# Reading a nanobody interface one mutation at a time

The target was an adenylate/guanylate cyclase domain-containing protein from Actinomycetota.

Target sequence: MVKRTAKIKRPRARRVSAPFLLAARLLDIRATHRAMLERFAKRGAIAIMFTDIVDFTKATEAGGDKTATKLLDAHDAVVETHVRRAKGRIIKSLGDGSMAVFNDPADAVGAAVGILESVRDLPAIRGWKLRVRIGIDVGKPSKRGDDYIGHTVNLAARLTRRARPGEALVTDAVQASLKKLDGEARWEKLGEVALKGLATPPKAWRLRLGRARRKPKASASRRTPARSR

Starting nanobody, numbered sequentially from its first residue: DVQLQESGGGSVQAGGSLTLSCTASGLIVSIPIMGWYRQAPGKERELIATILYRGVAIYKDSVQGRFIITRDNTGDNTKSTVTLQMNRLKPEDTAVYYCNTREGYGGGETWGQGTRVTVSS

Every structure and every binding outcome below was computed by an interface prediction; none was measured in a laboratory.

## Trial 1: p.Gly104Asp

The first mutation replaced a glycine in CDR3, the binder's third variable loop. In the parent sequence, here the starting nanobody, Gly104 only came near the target's Arg85.

With p.Gly104Asp in this binder, predicted binding to the target went down by a large margin, so the starting sequence remained the parent. The model could not place Asp104 confidently against the target. An acidic residue near an arginine looks reasonable on charge alone, so the contacts do not explain the loss; the added bulk may have been the problem.

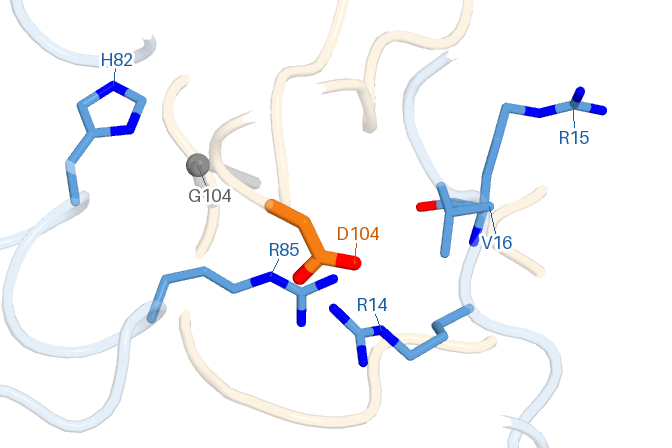
Close-up of p.Gly104Asp laid onto the earlier design's pose, with the old side chain gray, the new one orange, and target residues including His82 and Arg85 in blue. Only one of the repeated predictions is pictured each time, with dashes for its possible hydrogen bonds; only those that persist from model to model count as bonds in the text.

## Trial 2: p.Glu109Ala

Glu109, near the end of CDR3, packed against the target's Arg213 and formed a salt bridge with it. The mutation cut this acidic side chain back to a small, uncharged one.

Against the target, p.Glu109Ala made for a much worse binder by prediction, and the parent sequence did not change. No reliable placement emerged for Ala109. The likely reason is that alanine carries no charge and could not replace the salt bridge.

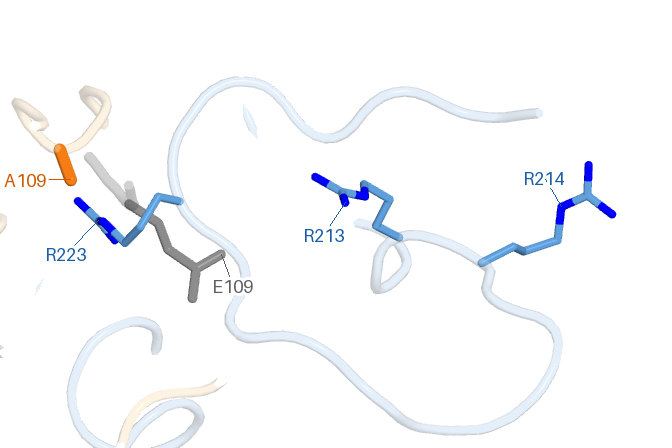
Close-up of p.Glu109Ala with the target's Arg213, Arg214 and Arg223.

## Trial 3: p.Pro32Asn/p.Arg102Val/p.Glu109Arg

Three mutations were made together in the starting sequence. Pro32, in CDR1, had no steady contact with the target. Arg102, in CDR3, formed salt bridges with the target's Glu117 and Asp121, but also lay against Arg213, a residue of like charge. Glu109 paired with that same Arg213.

The predicted effect of p.Pro32Asn/p.Arg102Val/p.Glu109Arg on binding was strongly favorable, and the triple mutant became the parent sequence. The pose shifted. Asn32 now hydrogen-bonded to the target's Arg85 and packed against it, Val102 rested on His82, and Arg109 formed a salt bridge with Asp121. Elsewhere in CDR1, the binder's Ile31 gained packing on Arg85 and Ile33 on Val78. Moving the binder's positive charge from 102 to 109 may have kept a partner for Asp121 while easing the clash of charge with Arg213, but the trial cannot divide credit among the three.

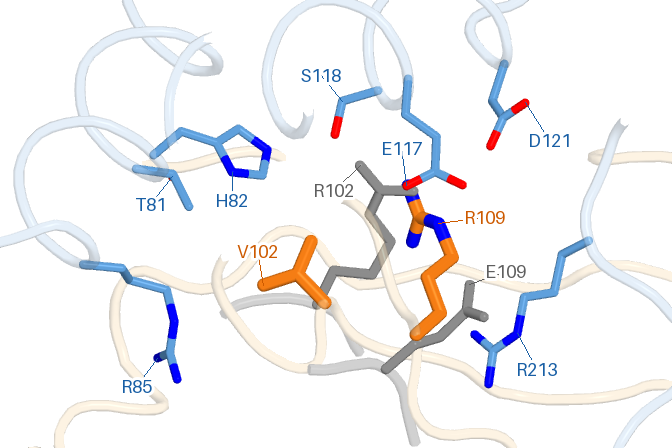
Close-up of p.Arg102Val and p.Glu109Arg with target residues including His82, Asp121 and Arg213.

## Trial 4: p.Leu52Arg

Leu52, in CDR2, packed on the target's Ala74, Ala77 and Val78, a small and largely nonpolar patch. The mutation put a long, positively charged side chain there.

With p.Leu52Arg in place, predicted binding went down sharply, and the triple mutant stayed the parent. Arg52 had no dependable position in the model. Charge probably suited this nonpolar patch poorly.

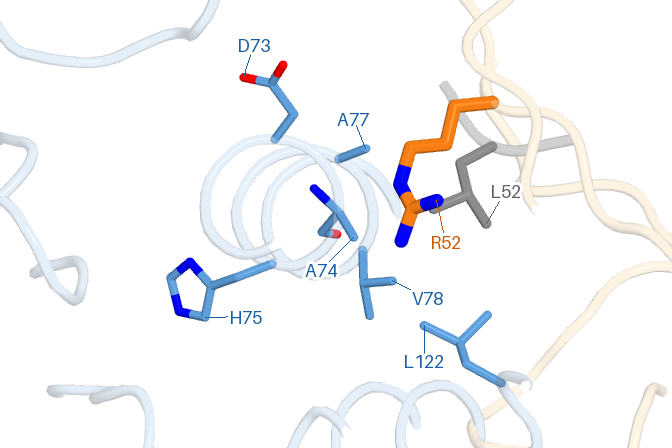
Close-up of p.Leu52Arg laid onto the earlier design's pose, with target residues including Ala74, Ala77 and Val78.

## Trial 5: p.Leu52Phe

The same leucine, with the same three target neighbors, was next exchanged for phenylalanine. This kept the position hydrophobic but made the side chain larger and aromatic.

Against the target, p.Leu52Phe made for a far worse binder in the prediction, and it was not carried forward. Again the model offered no trustworthy placement. Since phenylalanine is hydrophobic too, size or shape seems the likelier fault: this patch appeared to need more than greasiness.

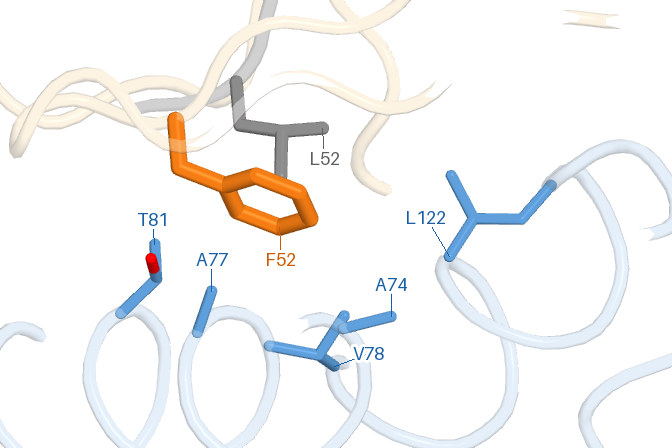
Close-up of p.Leu52Phe with target residues including Ala74, Ala77 and Val78.

## Trial 6: p.Ser30His

Ser30, in CDR1, had no steady contact with the target. Histidine offered a larger, aromatic side chain at the same place.

The computed effect of p.Ser30His on binding was favorable, a plain gain rather than a dramatic one, and the mutation joined the parent sequence. His30 itself made only slight contact with the target's Arg84. The pose shifted, however, and two neighbors in the binder picked up Arg85: Leu27 through a backbone hydrogen bond and Ile28 through packing. Any benefit may therefore have been indirect.

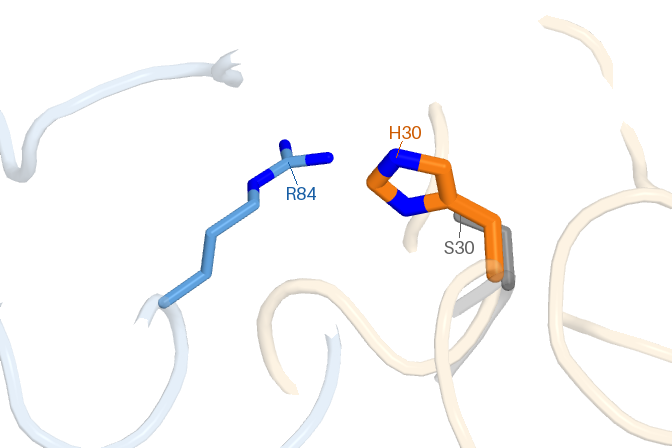
Close-up of p.Ser30His with the target's Arg84.

## Trial 7: p.Ile31Met

Ile31, in CDR1, hydrogen-bonded to the target's Thr81 through its backbone and packed its side chain on Arg84. Methionine kept the hydrophobic character but swapped a branched side chain for a longer, more flexible one.

With p.Ile31Met, predicted binding went down plainly, and the parent sequence stood. Met31 preserved both direct contacts. The pose shifted, though, and the target's Arg85 lost the backbone hydrogen bond from Leu27 and the packing from Asn32. The change of shape at 31 may have disturbed its neighbors.

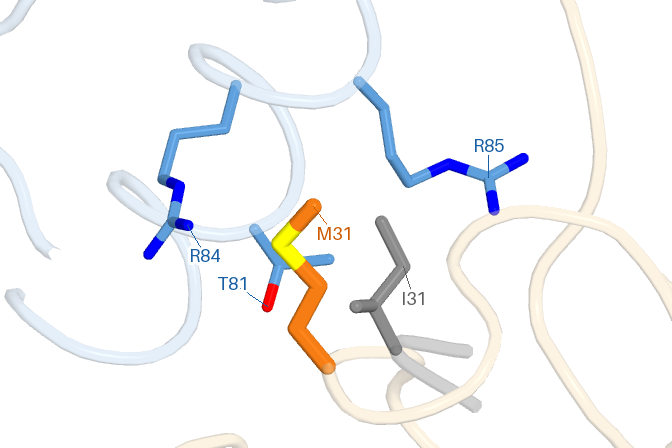
Close-up of p.Ile31Met with the target's Thr81, Arg84 and Arg85.

## Trial 8: p.Arg54Gly

Arg54, in CDR2, formed a salt bridge with the target's Glu80. The mutation removed the whole side chain.

Against the target, p.Arg54Gly was predicted to make a far worse binder, and the parent was kept. Gly54 merely grazed Thr81, and the binder settled into a different pose. Loss of the positive charge that answered Glu80 is the likely cause.

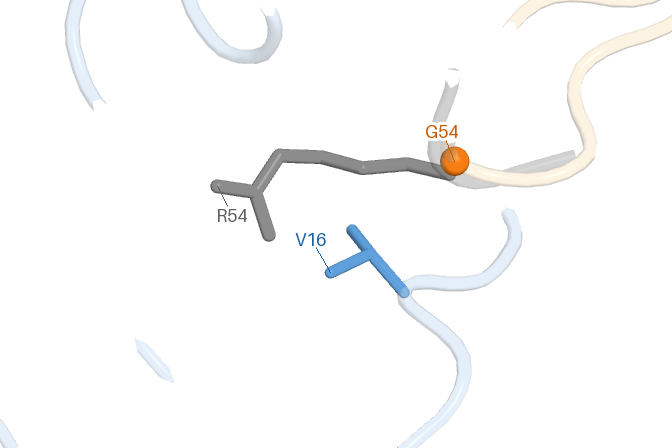
Close-up of p.Arg54Gly, with the old binder laid onto the new pose and the target's Val16 drawn.

## Trial 9: p.Asn32Glu

Asn32, which had entered in Trial 3, hydrogen-bonded to the target's Arg85 and packed on it. Glutamate brought a negative charge to meet that arginine.

The predicted effect of p.Asn32Glu on binding was strongly unfavorable, so Asn32 stayed in the parent sequence. Glu32 did form a salt bridge with Arg85, but in a different overall pose. The new contact looks sensible on charge, and the contacts do not explain why the design fared so badly.

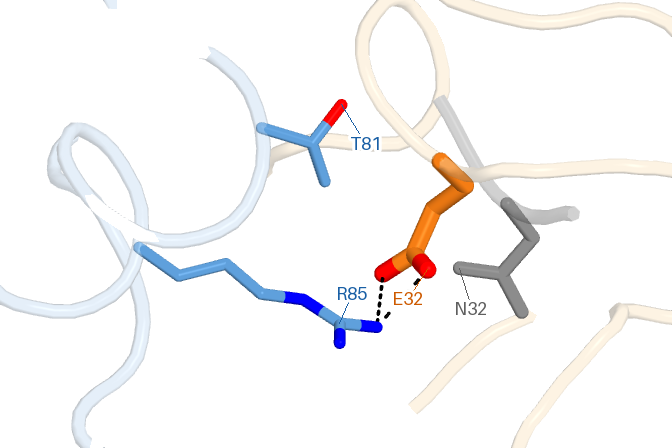
Close-up of p.Asn32Glu with the target's Thr81 and Arg85.

## Trial 10: p.Ile28Gly/p.Val102Arg/p.Glu103Ser

This trial combined one CDR1 mutation with two in CDR3. Ile28 packed on the target's Arg85, Val102 on His82, and Glu103 made only slight contact with Arg85.

With the three together, predicted binding went down, though not drastically, and none was carried forward. Gly28 made a backbone hydrogen bond to Arg85, and Ser103 packed on that residue. Arg102 packed on His82 and Ser118 and formed salt bridges with Glu117 and Asp121. After a pose shift, the binder's Val56 gained packing on Ala77 and Tyr105 on Gly110, while Asn32 lost its packing on Arg85 and Gly108 its backbone hydrogen bond to Glu117. The contacts neither explain the decline nor show which mutation caused it.

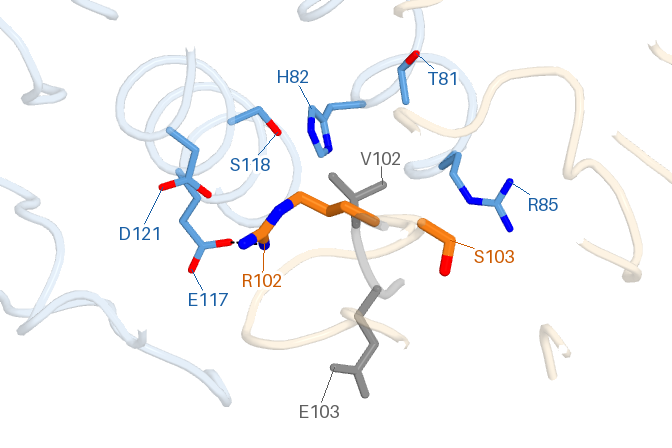
Close-up of p.Val102Arg and p.Glu103Ser with target residues including His82, Arg85, Glu117 and Asp121.

## Trial 11: p.Ile31Thr

Ile31 was revisited, still joined to the target's Thr81 by its backbone and packed on Arg84. Threonine is also branched, but smaller and more polar.

Against the target, p.Ile31Thr made for a much worse binder by prediction, leaving the parent as it was. Thr31 only skimmed Thr81, Arg84 and Arg85. In the shifted pose, Leu27, Ile28 and Asn32 of the binder all lost their contacts with Arg85, although Tyr105 gained packing on Gly110. Threonine probably supplied too little hydrophobic surface.

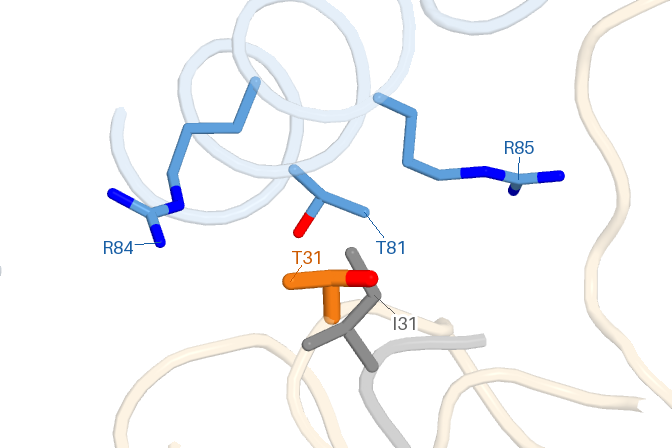
Close-up of p.Ile31Thr with the target's Thr81, Arg84 and Arg85.

## Trial 12: p.Tyr53Ala

Tyr53, in CDR2, packed on the target's Ala77 and Glu80 and hydrogen-bonded to Arg84. Alanine removed both the aromatic ring and the hydroxyl group.

The computed effect of p.Tyr53Ala on binding was strongly unfavorable, and Tyr53 was retained. Ala53 still packed on Ala77, but the other contacts vanished and the pose became a different one. Losing the large aromatic surface probably mattered.

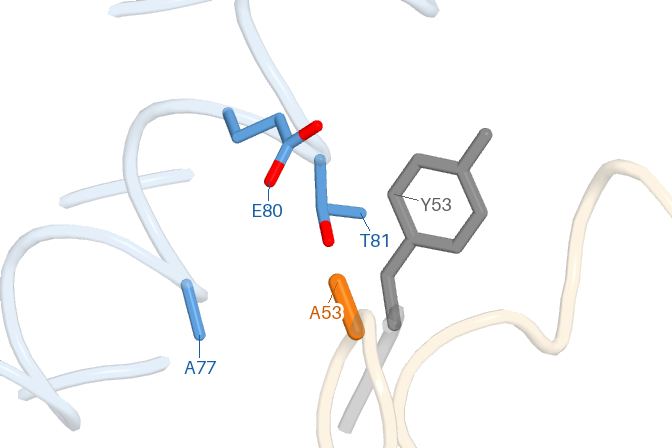
Close-up of p.Tyr53Ala, with the old binder laid onto the new pose and the target's Ala77, Glu80 and Thr81 drawn.

## Trial 13: p.Tyr53Phe

A narrower mutation followed at the same position. Phenylalanine kept the ring that packed on the target's Ala77 and Glu80 but dropped the hydroxyl, and with it the means of hydrogen-bonding to Arg84.

With p.Tyr53Phe, predicted binding stayed about where it was, and the parent kept its tyrosine. Phe53 packed on Ala77 and Glu80 as before. The pose shifted, and the binder's Ala57 gained a backbone hydrogen bond to Lys70. Beside the alanine result, this suggests that the ring counted for more than the hydroxyl.

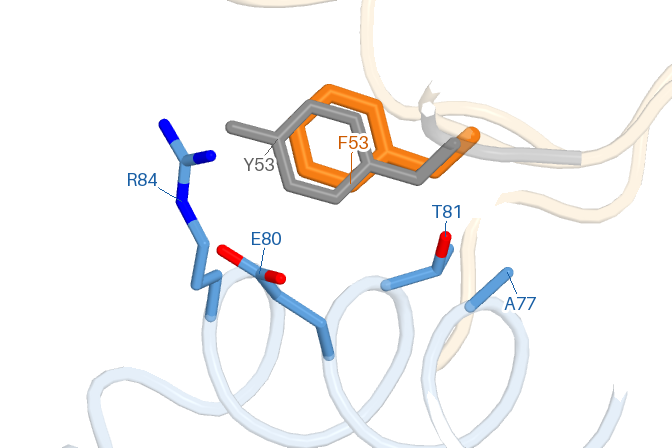
Close-up of p.Tyr53Phe with the target's Ala77, Glu80, Thr81 and Arg84.

## Trial 14: p.Ile31Val/p.Tyr53Leu/p.Arg54Phe

Three familiar positions changed at once. Ile31 held the target's Thr81 and Arg84, Tyr53 held Ala77, Glu80 and Arg84, and Arg54 paired with Glu80. All three replacements were hydrophobic.

Against the target, the combination was predicted to make a far worse binder, and it was set aside. Val31 and Leu53 made only marginal contacts, while Phe54 packed on Thr81 and Arg84 in a different pose. Phenylalanine cannot form a salt bridge with Glu80, which may have contributed, but the three effects cannot be separated.

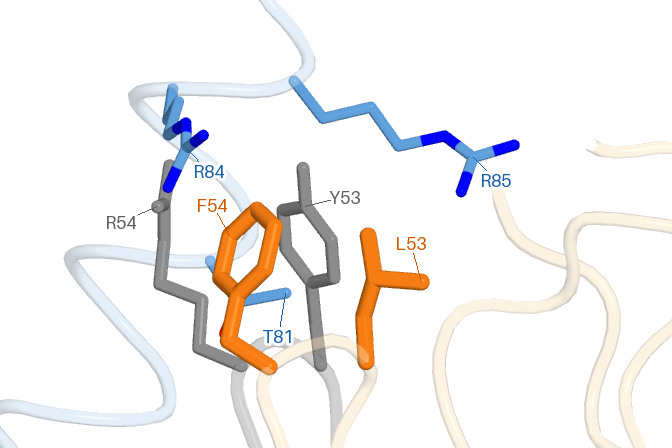
Close-up of p.Tyr53Leu and p.Arg54Phe, with the old binder laid onto the new pose and the target's Thr81, Arg84 and Arg85 drawn.

## Trial 15: p.Asn32Gly/p.Ile33Leu/p.Gly104Arg

Asn32 hydrogen-bonded to the target's Arg85 and packed on it, Ile33 packed on Val78 and Thr81, and Gly104 lay close to Arg85 with little contact. The mutations removed one side chain, reshaped another and added a long basic one.

The predicted effect of the trio on binding was strongly unfavorable, and the parent sequence survived intact. None of the new residues could be placed with confidence. Aspartate had also failed at 104, so bulk there may be a problem whatever its charge, though the other two mutations cloud the point.

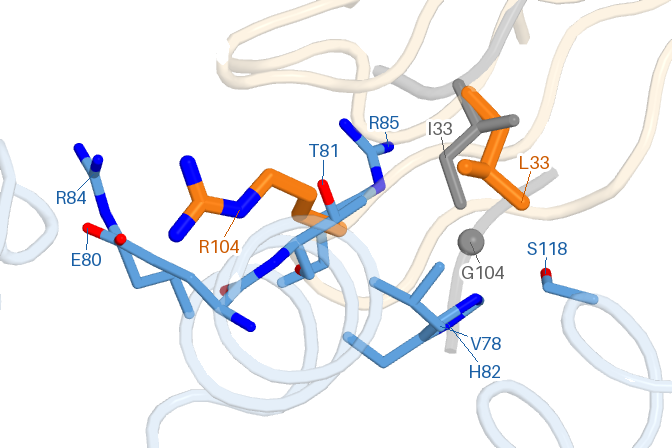
Close-up of p.Ile33Leu and p.Gly104Arg laid onto the earlier design's pose, with target residues including Val78, Thr81 and Arg85.

## Trial 16: p.Glu103Lys

Glu103, in CDR3, made slight contact with the target's Arg85. Lysine reversed its charge.

With p.Glu103Lys, predicted binding went up, a plain improvement, and the mutation entered the parent sequence. Lys103 touched Arg85 no more firmly than glutamate had. The pose shifted, and the binder's Tyr105 gained packing on Gly110. Like charges near Arg85 would not be expected to help, so the direct contact does not explain the gain.

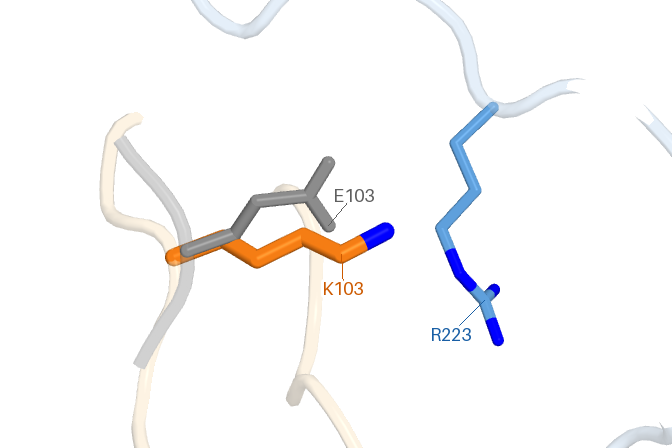
Close-up of p.Glu103Lys with the target's Arg223.

## Trial 17: p.Ile31Glu/p.Gly106Thr/p.Gly107His

Ile31 kept its contacts with the target's Thr81 and Arg84. In CDR3, Gly106 lay lightly against a stretch including Gly110, Val113, Gly114 and Glu117, and Gly107 lightly against Glu117 and Asp182. The mutations placed an acid at 31 and larger side chains at both glycines.

Against the target, this combination made for a far worse binder by prediction, and the parent sequence was unchanged. Glu31 barely reached Thr81 and Arg85, and Thr106 and His107 had no steady contacts. The binder's Thr50 gained packing on Leu122, but Ile28 lost Arg85, Leu52 lost Val78, and Tyr105 lost its hydrogen bond to Asp107. Swapping a hydrophobic residue for a charged one at 31 may have hurt, as may bulk at the glycines; the trial does not separate them.

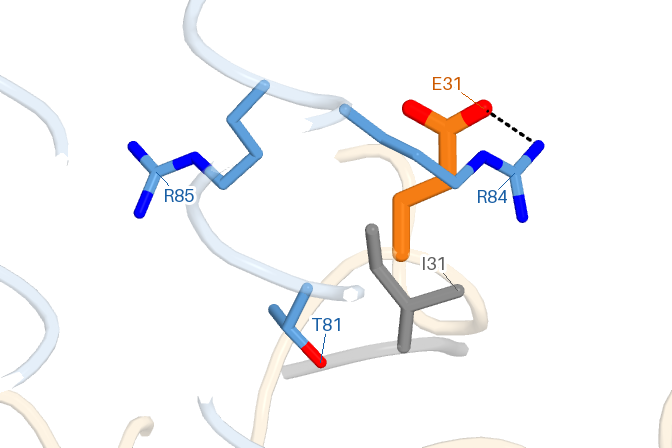
Close-up of p.Ile31Glu with the target's Thr81, Arg84 and Arg85.

## The final design

The best design by prediction was the parent sequence left after Trial 17. It carried p.Ser30His/p.Pro32Asn/p.Arg102Val/p.Glu103Lys/p.Glu109Arg and was predicted to bind far better than the starting nanobody.

Final sequence: DVQLQESGGGSVQAGGSLTLSCTASGLIVHINIMGWYRQAPGKERELIATILYRGVAIYKDSVQGRFIITRDNTGDNTKSTVTLQMNRLKPEDTAVYYCNTVKGYGGGRTWGQGTRVTVSS

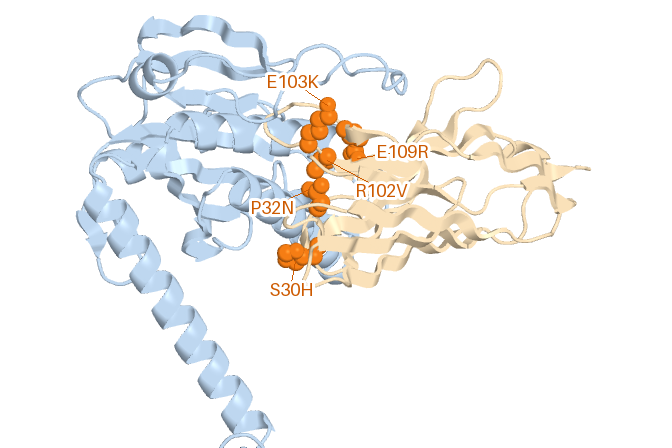
The whole final complex, with the target pale blue, the binder pale orange, and the side chains that differ from the start shown as orange spheres.

## What this target wants from a binder

The predictions favor a compact hydrophobic residue at binder position 52, against the target's Ala74, Ala77 and Val78: leucine served, while arginine and phenylalanine both failed. Position 53 favors an aromatic ring, with tyrosine and phenylalanine nearly equal and alanine poor. Position 54 favors arginine, facing the target's Glu80.

In CDR1, isoleucine is favored at 31. Methionine and threonine each did worse alone, and valine and glutamate failed only in combinations. Asparagine at 32 suits the target's Arg85 better than glutamate did, even though glutamate formed a salt bridge. Histidine at 30 helped, perhaps through its neighbors.

In CDR3, position 109 favors a charged residue with a partner: glutamate met Arg213 and arginine met Asp121, whereas alanine lost out. Arginine's own share of the gain is unproven, as is that of valine at 102, because they arrived together with Asn32. Lysine at 103 is favored for reasons the contacts leave open. Glycine is the safer choice at 104, and perhaps at 106 and 107, which were changed only alongside Ile31.

The predictions therefore advise against charge or extra bulk at 52, loss of the ring at 53, loss of the positive charge at 54, and side chains added at 104. They also caution that a new salt bridge, however sensible it looks, does not guarantee a better predicted binder.